# A nanobody against gas vesicle protein GvpG

The target is gas vesicle protein GvpG from Myxococcia.

Target sequence: MLIIDDLIAAPFKGVWWVFKKIHQATMDELESRQRQTRSELSELYMQLETGRITEAEFDAREKELLDRLDEIKKMREGPSPPAPPGEER

Starting nanobody, numbered sequentially along its chain: EVQLQASGGGLVQAGGSLRLSCAASGRAVIKTDKAWFRQAPGKEREFVTAIDWLDGSTSYTDSVKGRFTISRDNAKNTVYLEMNSLKPEDTAVYYCATLSYIPNDIEYDESAYAYWGQGTQVTVSS

Computed backbone of the complex, before any changes:
């Protein structure tokens, strides 16, 4: 019943385009957060090198930033949007 | 101050394998990229491979792709270079290096690397 499948598939192309835009915006935001967190880590290492924080303060803050990067990685590796309708071969 | 200790070099026949290690130590051991560079006799030092310490992504120069593998052990602050299918043109002093900051992308230019090991000789006989 290919005719029924063709009629049903056509209205979903707009929904697929919306999913693709949301997925892309989410990935861009996660990338921006990752860059910011990496920058915060670099600053934290500089503070330790120059003696502006203790090793205990560094360890606590480093763990927080590393946990944040791990959460971002998990979100970036999450499920992708479904393939567009009519993309079969 | 970061100290890098590279080891595992030696003499090996063509087609053989070696595993290099580079251990990082010091007060400000940072969880950032580690790289391997090499310098063959009469040539300039060149990038071989690097690993992003945080996400594990890697990059390799074309001449070693598929033969060399970089890996890390976070608990030991150590990076490894597994070298397989070695060729005489791989003969060089191999240096490990690291940054003083956390980059967004792998750094290929040796001038970006702030801390360097003393190097370990790898010799591949034909």
């Amino acid at each position: 019943m290919l005719i029924i499948d063709d009629l049903i598939a056509a209205p979903f192309k707009g929904v697929w385009w919306v999913f693709k835009k949301i997925h892309q915006a989410t990935m861009d935001e996660l990338e921006s957060r990752q860059r910011q967190t990496r920058s915060e880590l670099s600053e934290l290492y500089m503070q330790l090198e120059t003696g502006r924080i203790t090793e205990a303060e560094f360890d606590a803050r480093e763990k927080e930033l590393l946990d944040r990067l791990d959460e971002i990685k998990k979100m970036r590796e999450g499920p992708s949007p479904p393939a567009p309708p009519g993309e079969e071969r | 101050e970061v100290q890098l200790q590279a080891s595992g070099g030696g003499l090996v026949q063509a087609g053989g394998s070696l595993r290099l290690s580079c251990a990082a130590s010091g007060r400000a051991v940072i969880k950032t990229d580690k790289a391997w560079f090499r310098q063959a006799p009469g040539k300039e030092r060149e990038f071989v491979t690097a690993i992003d310490w945080l996400d594990g992504s890697t990059s390799y120069t074309d001449s070693v792709k598929g033969r060399f593998t970089i890996s890390r052990d976070n608990a030991k602050n150590t990076v490894y270079l597994e070298m397989n299918s070695l060729k005489p043109e791989d003969t060089a002093v191999y240096y490990c290096a690291t940054l003083s900051y956390i980059p967004n992308d792998i750094e290929y230019d040796e001038s970006a690397y702030a801390y360097w090991g003393q190097g370990t000789q790898v010799t591949v006989s034909s």

All structures and binding effects described here are computed predictions, not measurements.

## The binder's loops around target Arg38 and Tyr45

Trial 1 introduces p.Ile30Thr, p.Asp52Tyr and p.Leu54Ile into the starting nanobody, and predicted binding is reduced. Originally, binder Ile30 in CDR1 rests against target Tyr45, while in CDR2 Asp52 forms a salt bridge with target Arg38 and Leu54 lies against the same arginine. The variant cannot be placed reliably on the target. Losing the negative charge opposite Arg38 is a plausible cause, but the three substitutions cannot be separated. The starting design remains the running best.

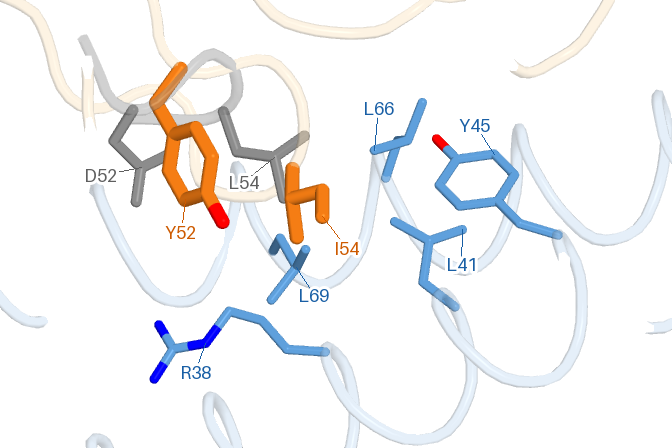
The p.Leu54Ile and p.Asp52Tyr substitutions, with old side chains in gray, new ones in orange, and target Arg38, Leu41, Tyr45, Leu66 and Leu69 in blue. Only one of the repeated predictions is pictured each time, with dashes for its possible hydrogen bonds; the description keeps to bonds found in a majority of the models.

Trial 2 combines p.Val29Leu, p.Ile30Asp and p.Ile102Glu, which together are predicted to weaken binding. Binder Val29 only grazes target Tyr45, but Ile102 in CDR3 nestles among target Arg38, Leu41 and Tyr45, with its backbone hydrogen-bonded to Ser42. No dependable complex emerges for the variant, which is set aside. Two packing isoleucines have become carboxylates, which are probably costly to strip of water against this partly nonpolar surface.

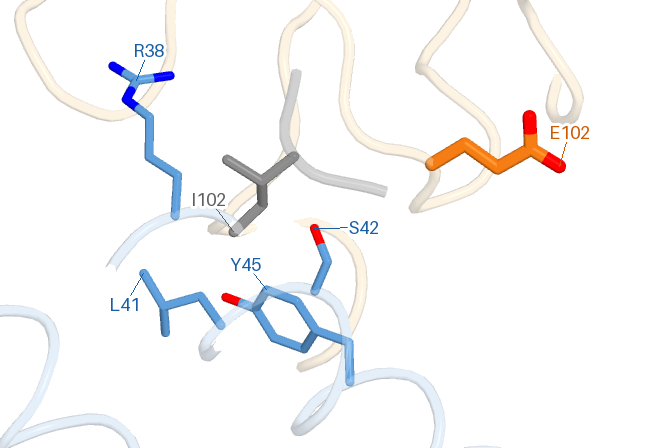
The p.Ile102Glu substitution, overlaid on the earlier pose beside target Arg38, Leu41, Ser42 and Tyr45.

With p.Lys31Arg and p.Asn104Asp, in trial 3, the modelled interface deteriorates. Binder Lys31 in CDR1 pairs with target Glu62, leans on Leu66 and hydrogen-bonds through its backbone to Tyr45. Binder Asn104 in CDR3 touches target Arg35. Arginine keeps the positive charge and aspartate might complement Arg35, yet the variant's placement is uncertain, so charge matching alone seems insufficient. Neither substitution is kept.

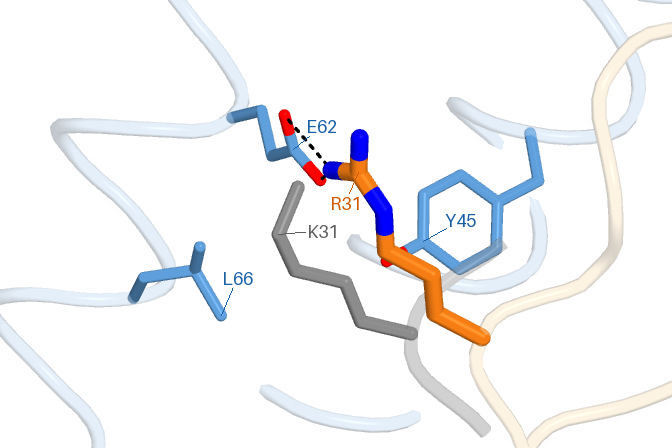
The p.Lys31Arg substitution with target Tyr45, Glu62 and Leu66.

## The target surface around Met46 and Glu49

Trial 4 pairs p.Val29Trp with p.Ser100Lys, and predicted binding is improved. Where valine hardly reached the target, binder Trp29 spreads over target Ser42, Tyr45 and Met46 and hydrogen-bonds to Glu49. An indole suits such a site because it can span neighbouring helical turns while offering its NH to a carboxylate. In CDR3, Ser100 had no lasting contact, whereas Lys100 just reaches target Glu49.

Elsewhere, binder Arg27 gains a salt bridge to target Asp59, and target Tyr45 loses its packing with binder Ile30 and its hydrogen bond to the Lys31 backbone. The contacts point toward the tryptophan, although this trial cannot divide the credit. Both substitutions enter the running best.

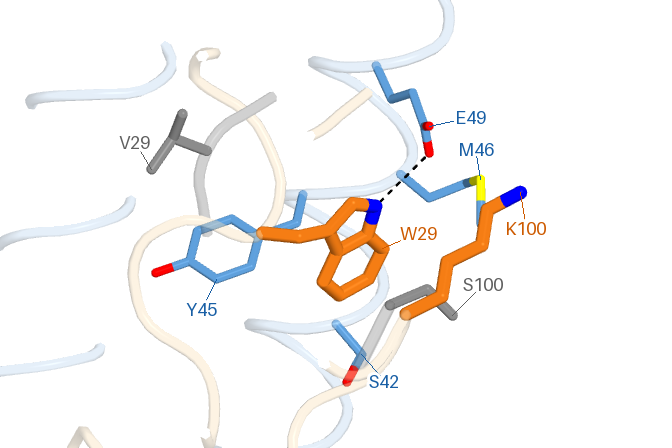
The p.Val29Trp and p.Ser100Lys substitutions near target Ser42, Tyr45, Met46 and Glu49, with the old binder overlaid on the new pose.

In trial 5, p.Tyr115Ser gives a predicted loss. Binder Tyr115, at the end of CDR3, hydrogen-bonds to target Glu49, but the much shorter serine finds no steady partner. Binder Trp29 also loses its packing against target Ser42, Tyr45 and Met46, while Ile30 returns to Tyr45. A large ring at position 115 may therefore help hold the neighbouring loop in place. The running best keeps its tyrosine.

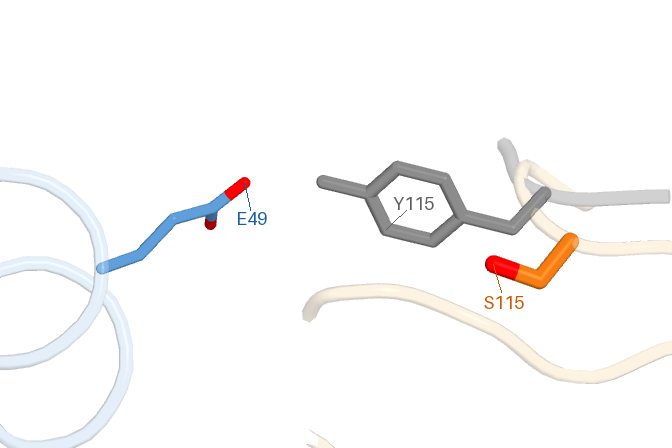
The p.Tyr115Ser substitution beside target Glu49.

Trial 6 makes p.Trp29Leu alone, and predicted binding is reduced. The binder's indole had covered target Ser42, Tyr45 and Met46 and bonded to Glu49; with leucine, no convincing bound arrangement is found. Leucine is hydrophobic but has neither a broad flat face nor a side-chain hydrogen-bond donor, and either lack could matter. This isolated change supports a contribution from Trp29 itself, which stays.

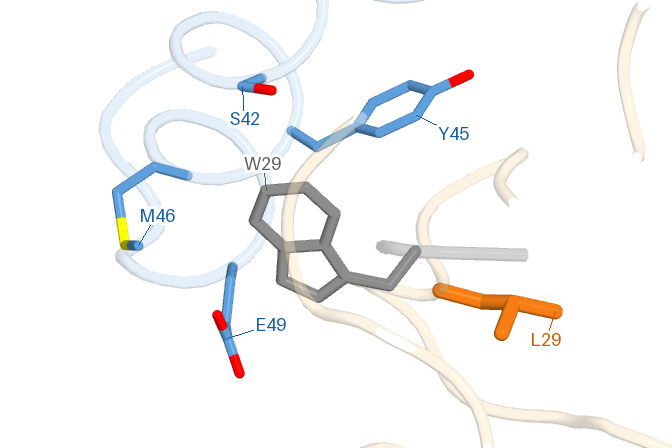
The p.Trp29Leu substitution, superimposed on the earlier pose with target Ser42, Tyr45, Met46 and Glu49.

## The flanks at target Arg38 and Phe58

The substitution in trial 7, p.Leu54Tyr, is predicted to weaken binding. Binder Leu54 lies against target Arg38, close to the salt bridge made by binder Asp52. The tyrosine variant has no trustworthy placement, so its contacts cannot be read. A longer, rigid ring may fit poorly into this arrangement, and leucine is retained.

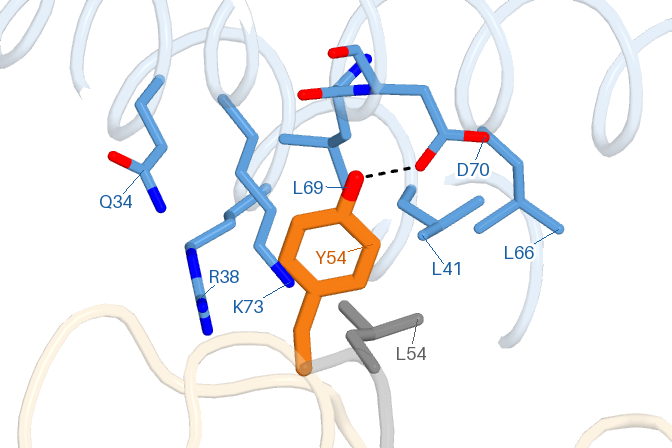
The p.Leu54Tyr substitution among target Gln34, Arg38, Leu41, Leu66, Leu69, Asp70 and Lys73.

Trial 8 brings p.Arg27Asn, and the modelled interface improves. Binder Arg27 in CDR1 had rested on target Phe58 and paired with Asp59. Asparagine makes no persistent contact, and the hydrogen bond from binder Tyr115 to target Glu49 disappears too. The contacts do not explain the gain, although exposed salt bridges often contribute little because water already solvates their charges well. Asn27 joins the running best.

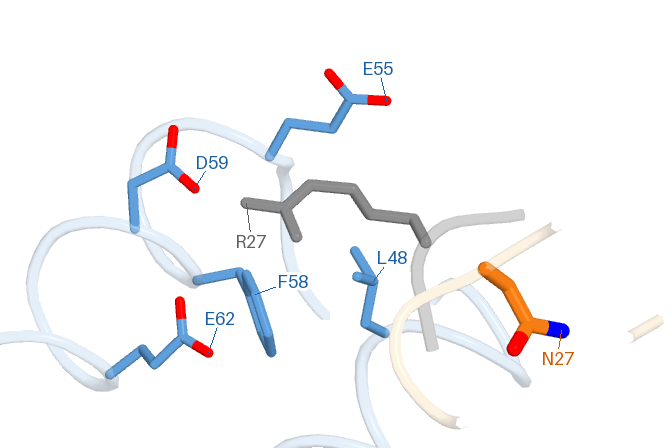
The p.Arg27Asn substitution with target Leu48, Glu55, Phe58, Asp59 and Glu62.

## CDR3 along target Arg35 to Ser39

Together, p.Asn104Gln, p.Tyr108Thr and p.Tyr115Phe produce a predicted gain in trial 9. Binder Asn104 simply touched target Arg35. Glutamine, one methylene longer, keeps that packing and adds hydrogen bonds to the Arg35 backbone and to target Ser39. Binder position 108 has no steady contact before or after, and position 115 gives up a marginal touch on target Glu49 while keeping its ring. Binder Asp55 loses its salt bridge to target Arg38.

Glutamine's reach is an attractive explanation, but no variant isolates it. All three substitutions are carried forward.

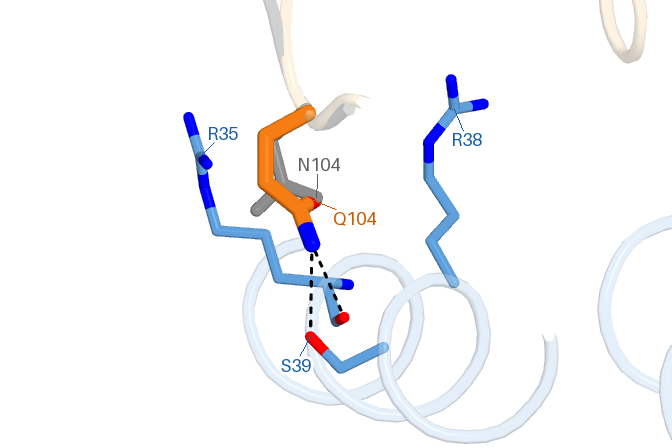
The p.Asn104Gln substitution beside target Arg35, Arg38 and Ser39.

Trial 10 introduces p.Pro103Glu, and predicted binding is greatly reduced. The backbone of binder Pro103 hydrogen-bonds to target Arg38. Glutamate could in principle pair with that arginine, yet the variant yields no reliable complex. Proline restricts backbone rotation, so it may shape the CDR3 tip and present its neighbours Ile102 and Gln104 to the target helix. It remains in the running best.

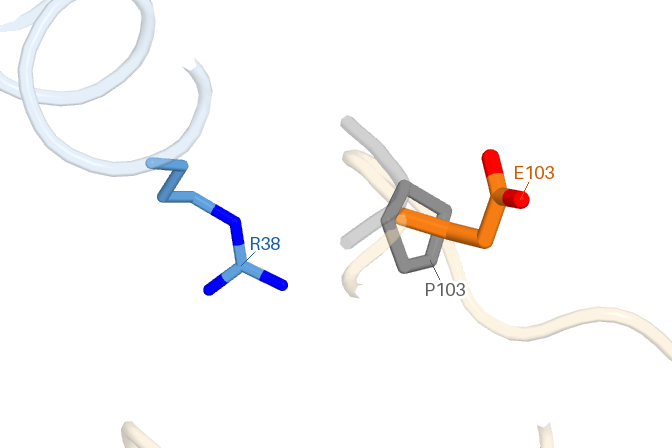
The p.Pro103Glu substitution next to target Arg38.

## CDR1 and CDR2 along the target helix

In trial 11, p.Asn27Arg, p.Ala28Thr and p.Trp29Phe are jointly predicted to weaken binding. Binder Arg27 now pairs with target Glu55, but Thr28 loses the contact that alanine made with target Tyr45. Binder Phe29 sits on target Leu48, whereas tryptophan covered Tyr45 and Met46 and hydrogen-bonded to Glu49, a bond a phenyl ring cannot make. Binder Ile30 also replaces Lys31 against target Tyr45. CDR1 appears to settle into a less favorable position, and the set is dropped.

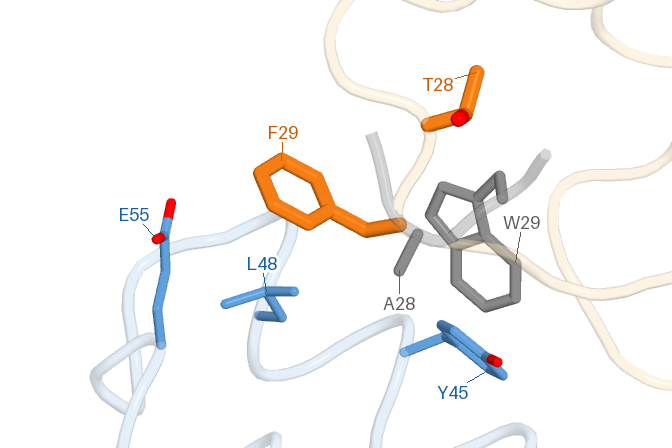
The p.Trp29Phe and p.Ala28Thr substitutions with target Tyr45, Leu48 and Glu55, the old binder superimposed on the new pose.

With p.Leu54Gln, in trial 12, the modelled interface deteriorates sharply. In the running best, binder Leu54 lies against both Arg38 and Leu41 of the target; glutamine contacts target Leu69 instead. Binder Asp55 regains its salt bridge to Arg38, but binder Arg72 approaches the like charge of target Lys73. In CDR1, Ala28 parts from target Tyr45, and Trp29 loses its packing on Met46 and its bond to Glu49. These distant changes suggest that the leucine helps orient the whole nanobody, and it is kept.

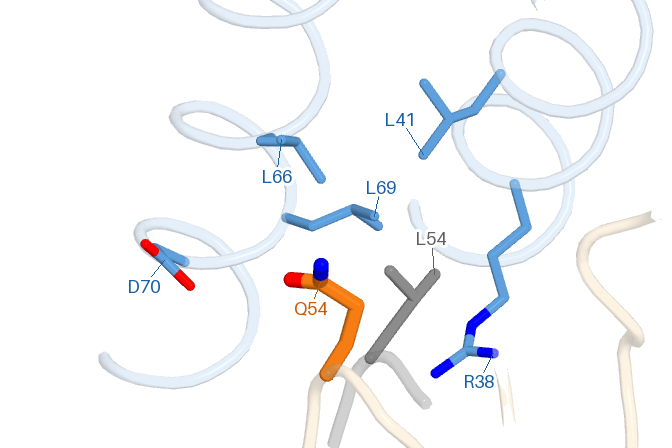
The p.Leu54Gln substitution among target Arg38, Leu41, Leu66, Leu69 and Asp70.

Trial 13 combines p.Asp52Glu and p.Tyr101Phe, with a large predicted loss. Binder Glu52 still forms the salt bridge to target Arg38, and Phe101 in CDR3 brushes target Ser42 just as tyrosine did. The contacts leave this result unexplained. The longer acid might strain the pairing, or the lost hydroxyl might matter within the binder. Neither substitution is adopted.

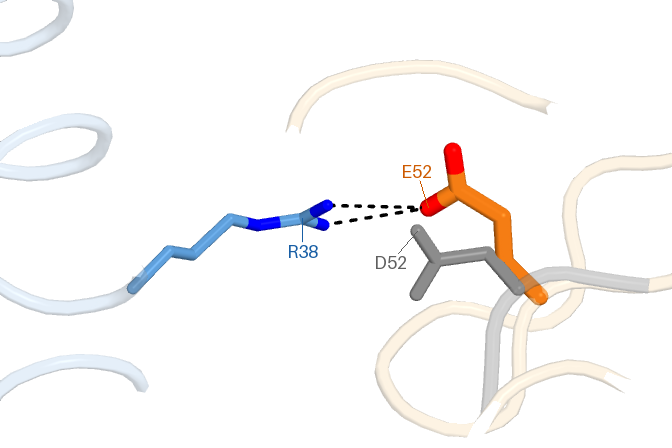
The p.Asp52Glu substitution opposite target Arg38.

The p.Ala28Val substitution of trial 14 is predicted to strengthen binding. Binder Ala28 reached only target Tyr45, while valine touches Tyr45, Leu48 and Phe58. Its neighbour Trp29 also gains packing against target Glu49. Valine's branched side chain plausibly fills spare room in this nonpolar patch without burying a polar group. The variant becomes the running best.

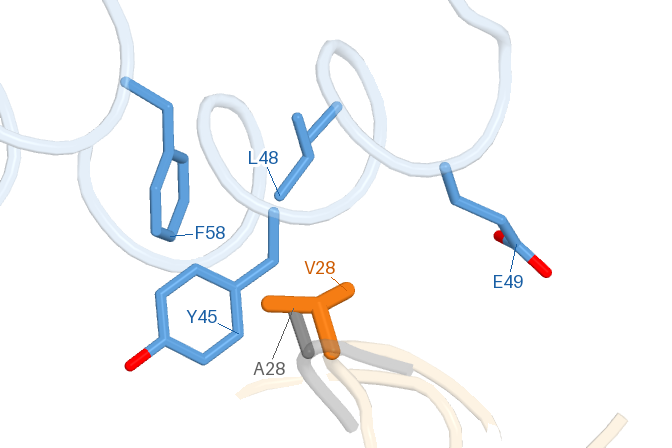
The p.Ala28Val substitution with target Tyr45, Leu48, Glu49 and Phe58.

## The helical face bearing target Tyr45, Glu62 and Leu66

Trial 15 makes p.Val28Pro, p.Lys31Tyr and p.Pro103Asn, and predicted binding is severely reduced. Beforehand, binder Val28 occupies the nonpolar patch, Lys31 lies on target Tyr45 and pairs with Glu62, and the Pro103 backbone bonds to target Arg38. Afterwards, the nanobody has no well-defined position. Removing a charge pair while changing backbone constraints in two loops offers several possible causes. The running best stands.

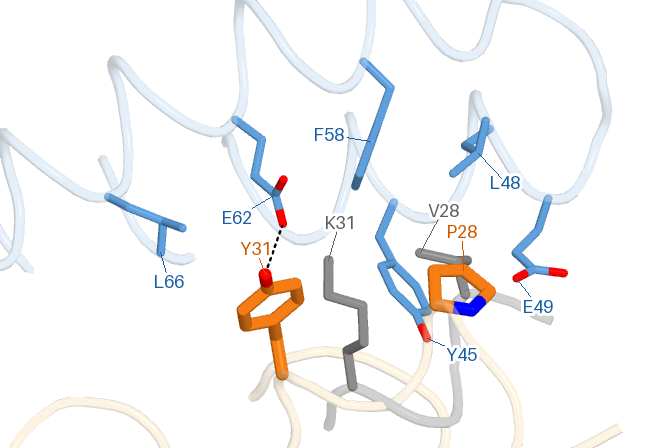
The p.Val28Pro and p.Lys31Tyr substitutions near target Tyr45, Leu48, Glu49, Phe58, Glu62 and Leu66.

In trial 16, p.Ile102Tyr brings a large predicted loss. Binder Ile102 is surrounded by target Arg38, Leu41, Ser42 and Tyr45, with its backbone bonded to Ser42. With tyrosine, no credible complex is obtained. The site seems to suit a compact aliphatic group, and a long ring may hold the loop too far from the helix for the backbone bond to form. Isoleucine stays.

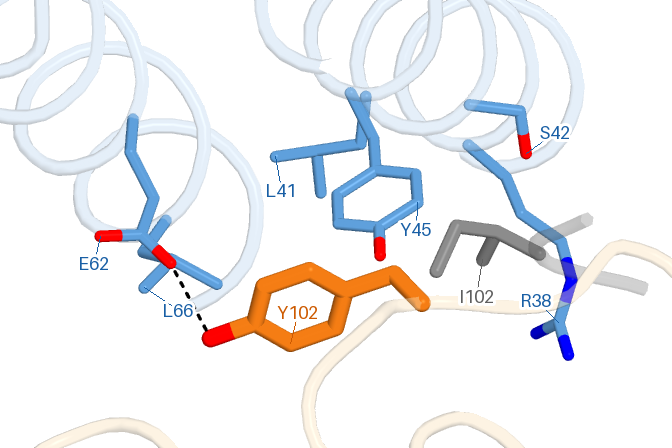
The p.Ile102Tyr substitution among target Arg38, Leu41, Ser42, Tyr45, Glu62 and Leu66.

Trial 17 pairs p.Leu54Tyr with p.Asp55Tyr, and the modelled interface deteriorates greatly. Binder Leu54 had contacted target Arg38 and Leu41; Tyr54 touches Leu41, Leu66 and Leu69 and hydrogen-bonds to Tyr45. Binder Asp55 had only skimmed Arg38; Tyr55 lies against target Gln34, Leu69 and Lys73, bonding to Gln34 and the Leu69 backbone. Binder Gln104 gains packing on target Arg38, while Trp29 loses its packing on Glu49.

The added contacts do not account for the outcome. They may carry costs in strain or desolvation, or fail to replace leucine's fit against Arg38. Both substitutions are discarded.

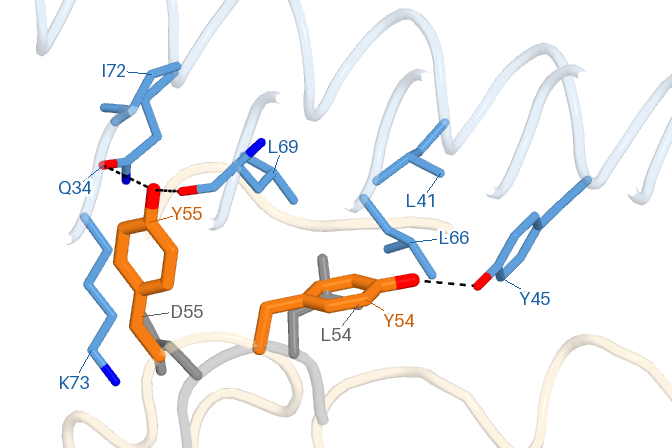
The p.Leu54Tyr and p.Asp55Tyr substitutions with target Gln34, Leu41, Tyr45, Leu66, Leu69, Ile72 and Lys73.

In trial 18, p.Asn27Leu, p.Lys31His and p.Gln104Tyr are predicted to weaken binding severely. Binder Asn27 has only a glancing contact with target Glu49, but Lys31 engages target Tyr45 and Glu62, and Gln104 bonds to target Arg35 and Ser39. The variant cannot be positioned with confidence. Histidine is short and mostly neutral, and tyrosine is unlikely to reproduce glutamine's hydrogen bonds, so both loops may suffer. None of these substitutions is carried forward.

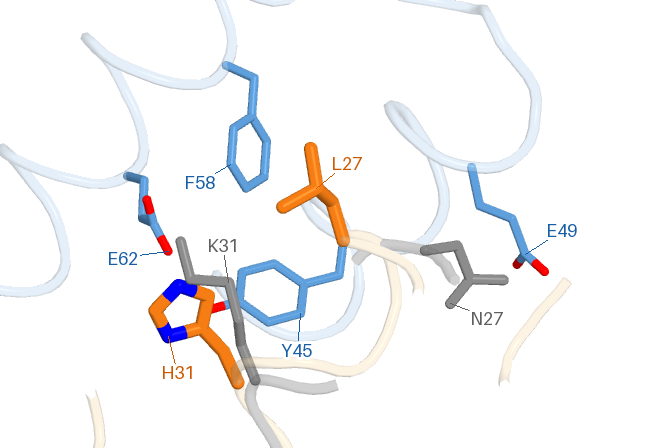
The p.Lys31His and p.Asn27Leu substitutions, overlaid on the earlier pose with target Tyr45, Glu49, Phe58 and Glu62.

## The whole interface

The best design overall comes from trial 14 and carries p.Arg27Asn, p.Ala28Val, p.Val29Trp, p.Ser100Lys, p.Asn104Gln, p.Tyr108Thr and p.Tyr115Phe. Its predicted binding is greatly improved over the start, and its interface is modelled with confidence.

Final sequence: EVQLQASGGGLVQAGGSLRLSCAASGNVWIKTDKAWFRQAPGKEREFVTAIDWLDGSTSYTDSVKGRFTISRDNAKNTVYLEMNSLKPEDTAVYYCATLKYIPQDIETDESAYAFWGQGTQVTVSS

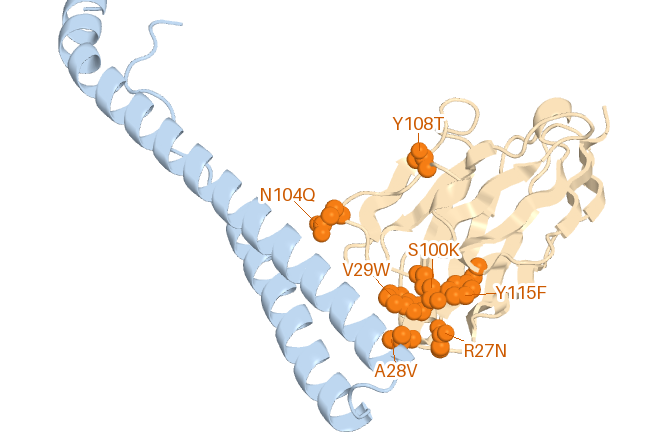
The whole final complex, with the target pale blue, the binder pale orange and side chains that differ from the start as orange spheres.

The predictions favor a binder that follows the target helix from Arg35 to Glu49 with closely fitted nonpolar side chains. Binder Ile102 supplies a compact aliphatic group between target Arg38 and Tyr45, and Leu54 covers Arg38 and Leu41. In CDR1, a small branched residue, Val28, suits the patch of target Tyr45, Leu48 and Phe58, while Trp29 offers a broad ring to Tyr45 and Met46 and a hydrogen bond to Glu49.

Around this core, the favored model pairs binder Asp52 with target Arg38, binder Lys31 with target Glu62, and binder Lys100 with target Glu49. At the CDR3 tip, it keeps Pro103 for a backbone bond to target Arg38 and places the amide-bearing Gln104 against target Arg35 and Ser39. The preferences at binder positions 31, 52, 100 and 104 are less certain, since they rest on combined substitutions.

The predictions disfavor tyrosine at binder positions 54 and 102, glutamine at 54, leucine at 29, glutamate at 103 and serine in place of the ring at 115. They favor preserving the fit around target Arg38 and Tyr45 over adding peripheral salt bridges or extending CDR2 contacts toward target Leu69.